Target, a YCII-related domain-containing protein from Lactobacillales: MNLFIATLKTQTRYTESEAFQQAKNIHADYYKALIPQGKFLMSGPALTEAGEFDGGIFVFRVESREVAKGIMAHDPLVQAGFSNYSLMEFNPILKHPALEAIFRIG

Starting binder, a nanobody: QVQLVETGGGLVQAGGSLRLSCAASGNISSILMRGWFRQAPGKQRELVAAIFRTGPTIYADSVKGRFTISRDNTKGSVYLQMNSLKPEDTAVYYCAARIEIGGVKLERYWGRGTQVTVSS

Here is the predicted structure of the unmutated complex.
């Protein structure tokens, strides 16, 4: 199992639209359904220096980059074309001891 | 690969109704989302309504409550029921599909469009 960090950025022209707000609710439900599967560790808003929403950050623990790409491809905001994502693999060499049990889940 | 064919456009009086249909053929099992977009002269193509394979729908604010998207999974068709039409709804309406390839890549396919004209 490897860690993957995804960023999700919404195209500016959509941020005020009603269709985007509807898709955000579907998007939230999509990730909530992933929590019991043990593949999704955490997510939250990325914020600008002024404290404004600047996309989302998602952390997965999955067996491959292909699985992580599949999760992001099925995100309702990506499907609808409102948002784009990037993905990077993360190897936590230095980490707080309290996180050791999380990374040993197999 | 997916082919999309729209039908049902035309000329209608304000307050009237039209129903657009979009038939899909080819690898329809790979479709994650289907929708309708529209483009008025001099404007960008914009989402009108979409339906996800998992069932949820989304609508542009300007059409919410007047338009209804639906599908027939057995025929691979998607429909747009347009009620209470306004001159502002005049546009070319395009059927669109979002397709997964290899489980990870998304591609978008378009129909050729159908004209909807709402006269006052």
């Amino acid at each position: 199992m490897n860690l993957f960090i995804a960023t999700l950025k919404t195209q500016t022209r959509y941020t005020e639209s009603e269709a985007f707000q509807q898709a955000k609710n579907i998007h939230a439900d999509y990730y909530k359904a992933l929590i019991p599967q043990g593949k999704f560790l955490m997510s939250g808003p990325a914020l600008t220096e002024a404290g404004e929403f600047d996309g989302g950050i998602f952390v997965f623990r999955v067996e491959s980059r292909e699985v992580a790409k599949g999760i992001m491809a099925h995100d309702p905001l990506v499907q609808a074309g409102f948002s784009n994502y990037s993905l990077m693999e993360f190897n936590p060499i230095l980490k707080h001891p309290a996180l050791e049990a999380i990374f040993r889940i197999g | 690969q997916v082919q999309l064919v729209e039908t049902g456009g035309g000329l209608v009086q304000a307050g009237g109704s039209l129903r657009l249909s979009c038939a899909a053929s080819g690898n329809i099992s790979s479709i994650l989302m289907r929708g309708w977009f529209r483009q008025a002269p001099g404007k960008q193509r914009e989402l009108v309504a979409a339906i996800f394979r998992t069932g949820p729908t989304i609508y542009a604010d300007s059409v919410k409550g007047r338009f209804t998207i639906s599908r027939d999974n057995t025929k691979g068709s998607v429909y747009l029921q347009m009620n209470s039409l306004k001159p502002e709804d005049t546009a070319v309406y395009y059927c669109a599909a979002r397709i997964e390839i290899g489980g990870v890549k998304l591609e978008r396919y378009w129909g050729r469009g159908t004209q909807v004209t709402v006269s006052s």

The target site is mostly helical. The binder's CDR2 and nearby framework face target E18, Q22, A23, I26, P76 and F82, while CDR1 and CDR3 meet the target stretch from K69 to A80. Numbering is sequential along each chain and follows no antibody scheme.

All structures and changes in binding here are computed, not measured. Each variant edits the parent, meaning the best binder so far.

## Variant 1

What happens when the starting binder takes L106Y and R108M, both in CDR3?

Prediction: The modelled interaction gets much weaker, and the parent stays. Binder L106 rests against target A73 and V78, while binder R108 hydrogen-bonds to the backbone of target A80. The variant has no reliable placement. Tyrosine may crowd the small nonpolar patch, and methionine cannot donate that hydrogen bond, but the two effects cannot be separated.

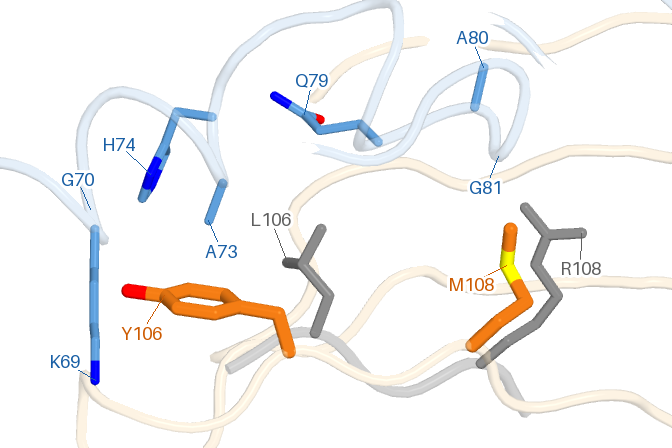
L106Y and R108M near target A73, H74, Q79 and A80, with old side chains in gray, new ones in orange and target residues in blue. Only one of the repeated predictions is pictured each time, with dashes for its possible hydrogen bonds; a bond that most other predictions lack is treated as absent in the text.

## Variant 2

How does the CDR2 pair I58F and Y59F fare?

Prediction: The pair greatly weakens the modelled interaction and is dropped. Binder I58 sits among target Q22, A23 and F82, and the backbone of binder Y59 hydrogen-bonds to target Q22. The new arrangement is uncertain. Since phenylalanine could preserve a backbone bond, crowding at position 58 is a plausible cause, though unproven.

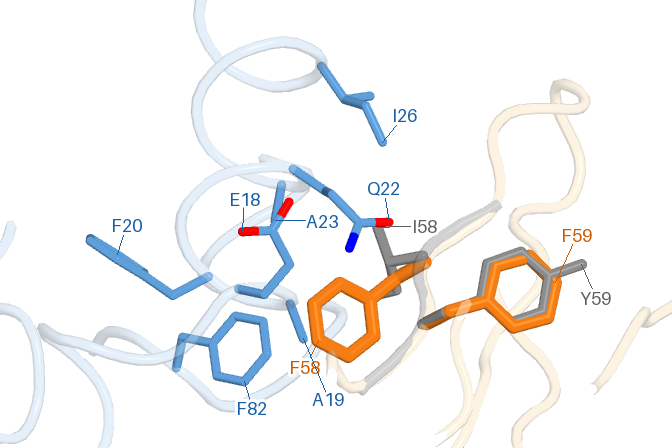
I58F and Y59F, laid onto the parent's pose, near target Q22, A23, I26 and F82.

## Variant 3

What follows from M33L in CDR1 together with K105E in CDR3?

Prediction: The modelled interaction gets stronger, and this variant becomes the parent. Leucine touches target Q79 and A80 just as methionine does, and neither side chain at binder position 105 holds a steady contact. The contacts therefore leave the gain unexplained, and neither edit can claim it alone.

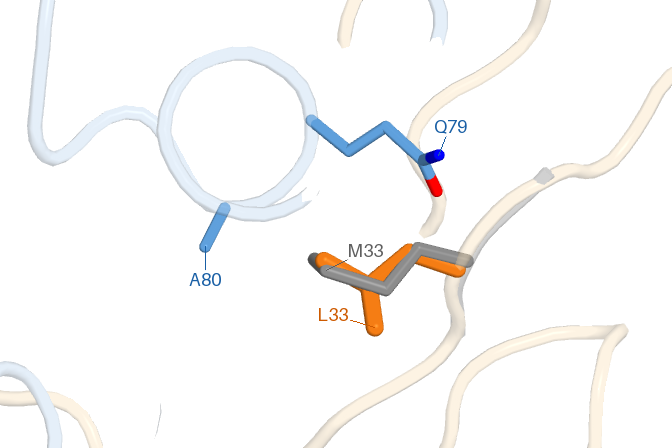
M33L beside target Q79 and A80.

## Variant 4

What does V104N do in CDR3?

Prediction: It makes the modelled interaction stronger and is carried forward. Valine leans on target E66 and K69, whereas asparagine hydrogen-bonds to the E66 backbone and lies against K69 and G70. Target K69 also gains a hydrogen bond from the binder G103 backbone and a salt bridge with binder E105. The benefit may come from this whole stretch of loop settling against the helix.

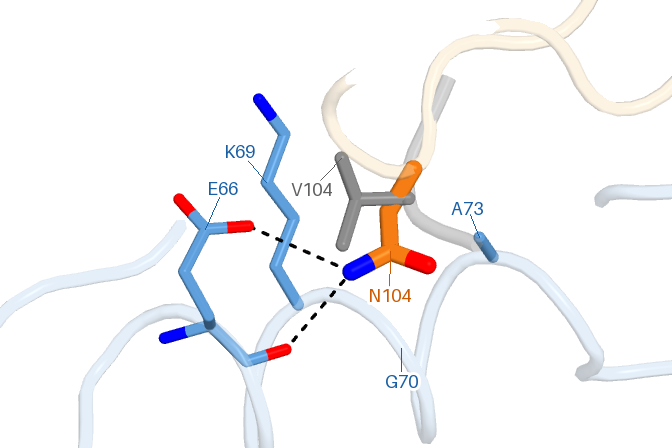
V104N beside target E66, K69, G70 and A73.

## Variant 5

How does the binder respond to L32M in CDR1?

Prediction: The modelled interaction becomes far weaker, so leucine stays. Both side chains touch target H74 and Q79, and binder L106 even adds a contact with Q79. These contacts do not explain the loss. Perhaps branched leucine fits better than the more flexible methionine.

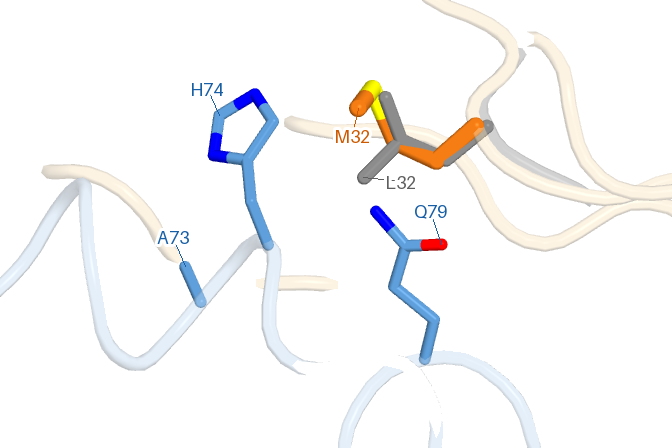
L32M beside target A73, H74 and Q79.

## Variant 6

What comes of combining L32F in CDR1 with Y59R in CDR2?

Prediction: A much weaker modelled interaction results, and neither edit is kept. In the parent, binder L32 meets target H74 and Q79, and binder Y59 bonds through its backbone to target Q22. The variant cannot be placed with confidence, so the added ring, the added charge or both could be responsible.

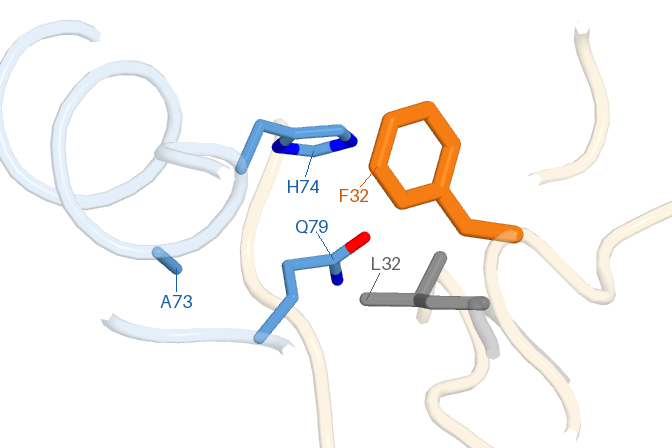
L32F near target A73, H74 and Q79.

## Variant 7

What is the effect of the CDR3 charge reversal E100K?

Prediction: The modelled interaction gets weaker, and the parent stands. Glutamate hydrogen-bonds to target H74, while lysine only rests against it. Binder L106 also loses contact with target A73. This suggests that the histidine is better served by a hydrogen-bond acceptor than by a long, positive side chain.

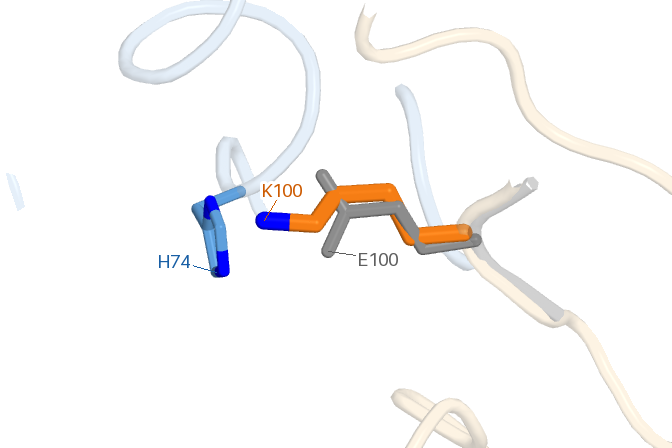
E100K beside target H74.

## Variant 8

Where do L32R in CDR1 and F52Y in CDR2 lead?

Prediction: Together they leave the modelled interaction far weaker, and both are discarded. Binder L32 lies against target H74 and Q79, and binder F52 covers target I26, P76 and Q79. No dependable structure emerges for the variant complex. Both edits put polar groups where nonpolar side chains pack, which may be costly if those groups find no partners.

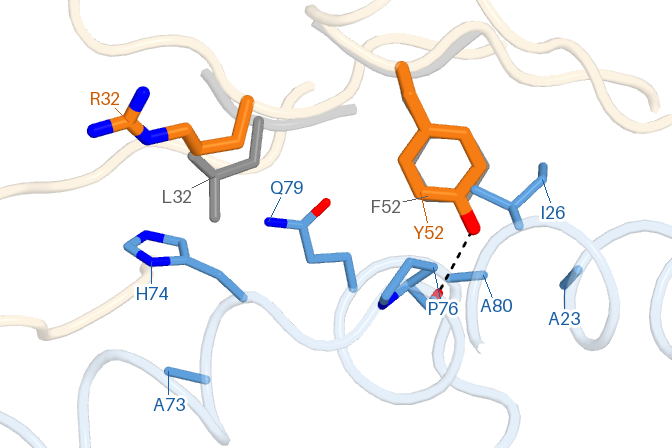
L32R and F52Y near target I26, H74, P76 and Q79.

## Variant 9

How does R108W in CDR3 compare with the parent?

Prediction: The modelled interaction is stronger, and the edit joins the parent. Arginine's hydrogen bond to the backbone of target A80 gives way to tryptophan packing against that residue. A broad ring covering a small nonpolar side chain may be worth more here than a hydrogen bond that competes with water.

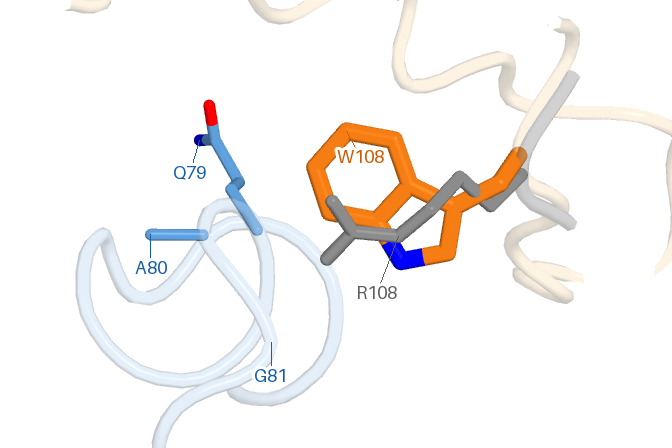
R108W beside target Q79, A80 and G81.

## Variant 10

What happens with R98A in CDR3?

Prediction: The modelled interaction weakens sharply, so arginine remains. Binder R98 hydrogen-bonds to the backbones of target V78 and Q79 and also lies against Q79. Alanine has neither the reach nor the side-chain donors for this, and the variant finds no convincing position. Arginine probably anchors the binder to carbonyls near the end of the target helix.

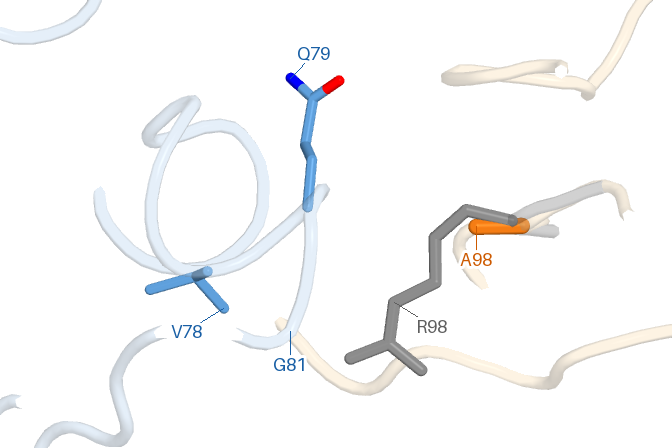
R98A, laid onto the parent's pose, near target V78, Q79 and G81.

## Variant 11

What does the CDR2 edit P56T bring?

Prediction: It gives a weaker modelled interaction and is not kept. Proline and threonine both touch target I26, so the contacts offer no clear reason. Proline's rigid, nonpolar ring may hold the loop in shape or suit isoleucine better.

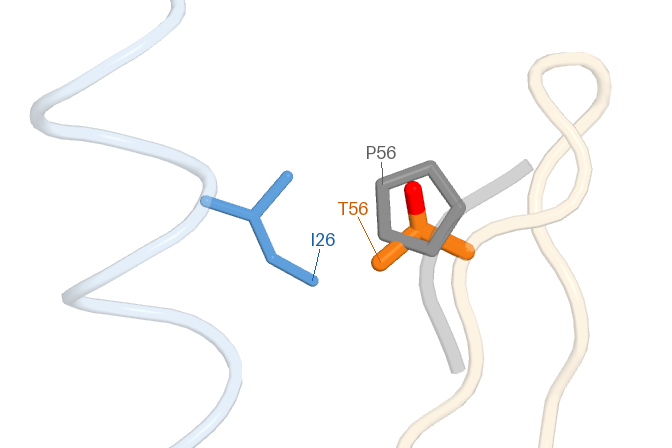
P56T beside target I26.

## Variant 12

How does L106S in CDR3 turn out?

Prediction: The modelled interaction gets much weaker, and the parent is retained. Leucine covers target A73 and V78, but serine makes no lasting contact. Although binder N104 picks up target A73, binder L32 loses target H74, binder F52 loses target Q79, and binder R98 loses its bond to the target V78 backbone. Leucine thus appears to help seat all three loops.

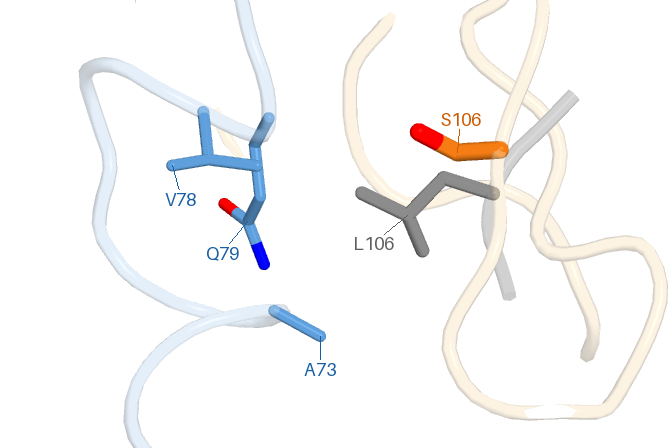
L106S beside target A73, V78 and Q79.

## Variant 13

What is the result of I99V in CDR3?

Prediction: The modelled interaction is about the same, and the parent keeps isoleucine. Neither side chain is in steady contact with the target, which probably explains why losing one carbon matters little.

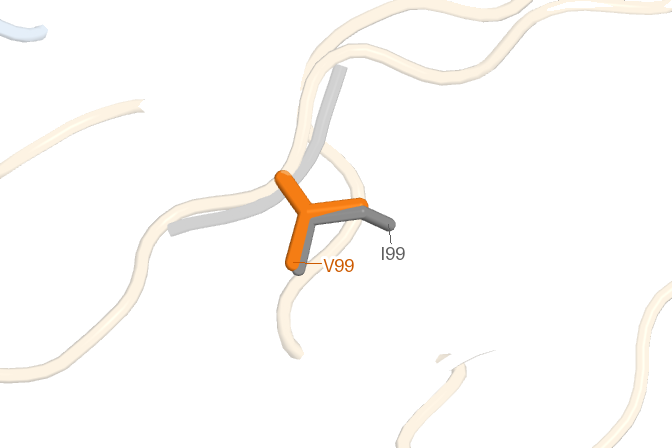
I99V, with no target residue close enough to be drawn.

## Variant 14

What if CDR3 takes N104F?

Prediction: The strength of the modelled interaction is essentially unchanged, so asparagine stays. In this parent it hydrogen-bonds to both the backbone and side chain of target E66 and touches K69 and G70. Phenylalanine lies against all three without those bonds. Packing can apparently replace hydrogen bonding here, and both residues reach target G70, which the original valine does not.

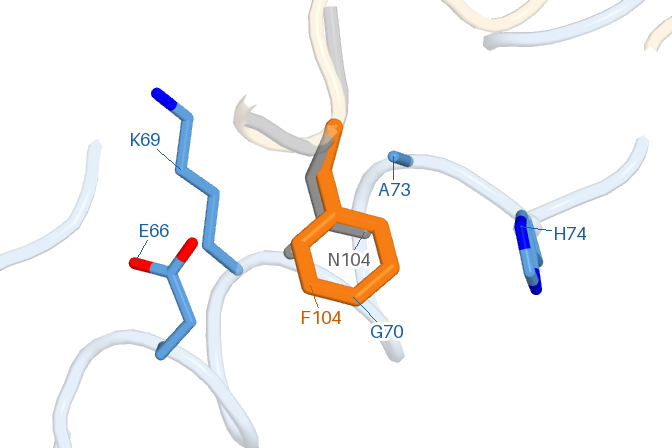
N104F beside target E66, K69, G70 and A73.

## Variant 15

What does L32F in CDR1 do on its own?

Prediction: The modelled interaction gets weaker, and the edit is set aside. Phenylalanine keeps leucine's contacts with target H74 and Q79, but binder L106 loses target V78. Taken with L32M, this suggests that position 32 needs leucine's particular shape as well as its nonpolar character.

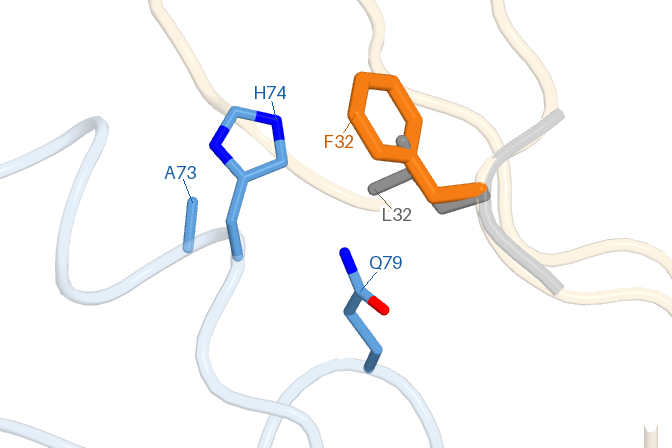
L32F beside target A73, H74 and Q79.

## Variant 16

How do L33Y in CDR1 and T57H in CDR2 fare together?

Prediction: They make the modelled interaction far weaker, and the parent stays. Binder L33 rests on target A80, while binder T57 only grazes target Q22 and I26. The variant's placement is unresolved. Tyrosine may be too large for the space beside A80, but the histidine could also contribute.

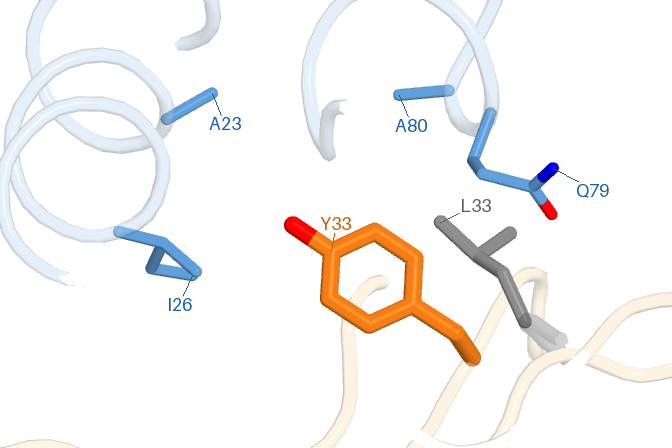
L33Y near target A23, I26, Q79 and A80.

## What the target wants

The best design overall is variant 9, carrying M33L, V104N, K105E and R108W. Its modelled interaction is much stronger than the starting binder's, and its interface is predicted with confidence.

Final binder: QVQLVETGGGLVQAGGSLRLSCAASGNISSILLRGWFRQAPGKQRELVAAIFRTGPTIYADSVKGRFTISRDNTKGSVYLQMNSLKPEDTAVYYCAARIEIGGNELEWYWGRGTQVTVSS

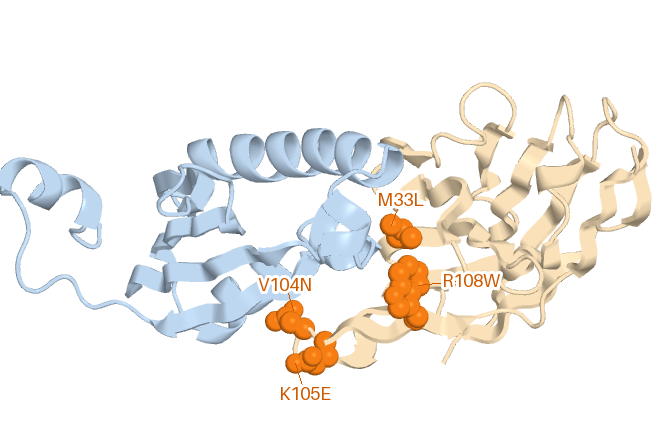
The whole final complex, with the target in pale blue, the binder in pale orange and side chains that differ from the start as orange spheres.

The predictions favor a close fit around target A73 to A80. On the binder, that means leucine at 32 against target H74 and Q79, leucine at 106 over target A73 and V78, arginine at 98 bonding to the target backbone, and glutamate at 100 bonding to target H74. They also favor keeping proline at 56. Binder F52 and I58 supply further nonpolar packing, though the evidence for keeping them comes only from paired edits.

Toward the edges, the predictions favor tryptophan at binder position 108 against target A80, and asparagine or phenylalanine at 104 along target E66, K69 and G70. Binder L33 and E105 are supported as a pair, with E105 forming a salt bridge to target K69 in the final model.

The predictions argue against shrinking binder R98 or L106, reversing the charge at 100, or replacing L32 even with methionine or phenylalanine. More tentatively, they discourage aromatic rings at binder positions 33, 58 and 106.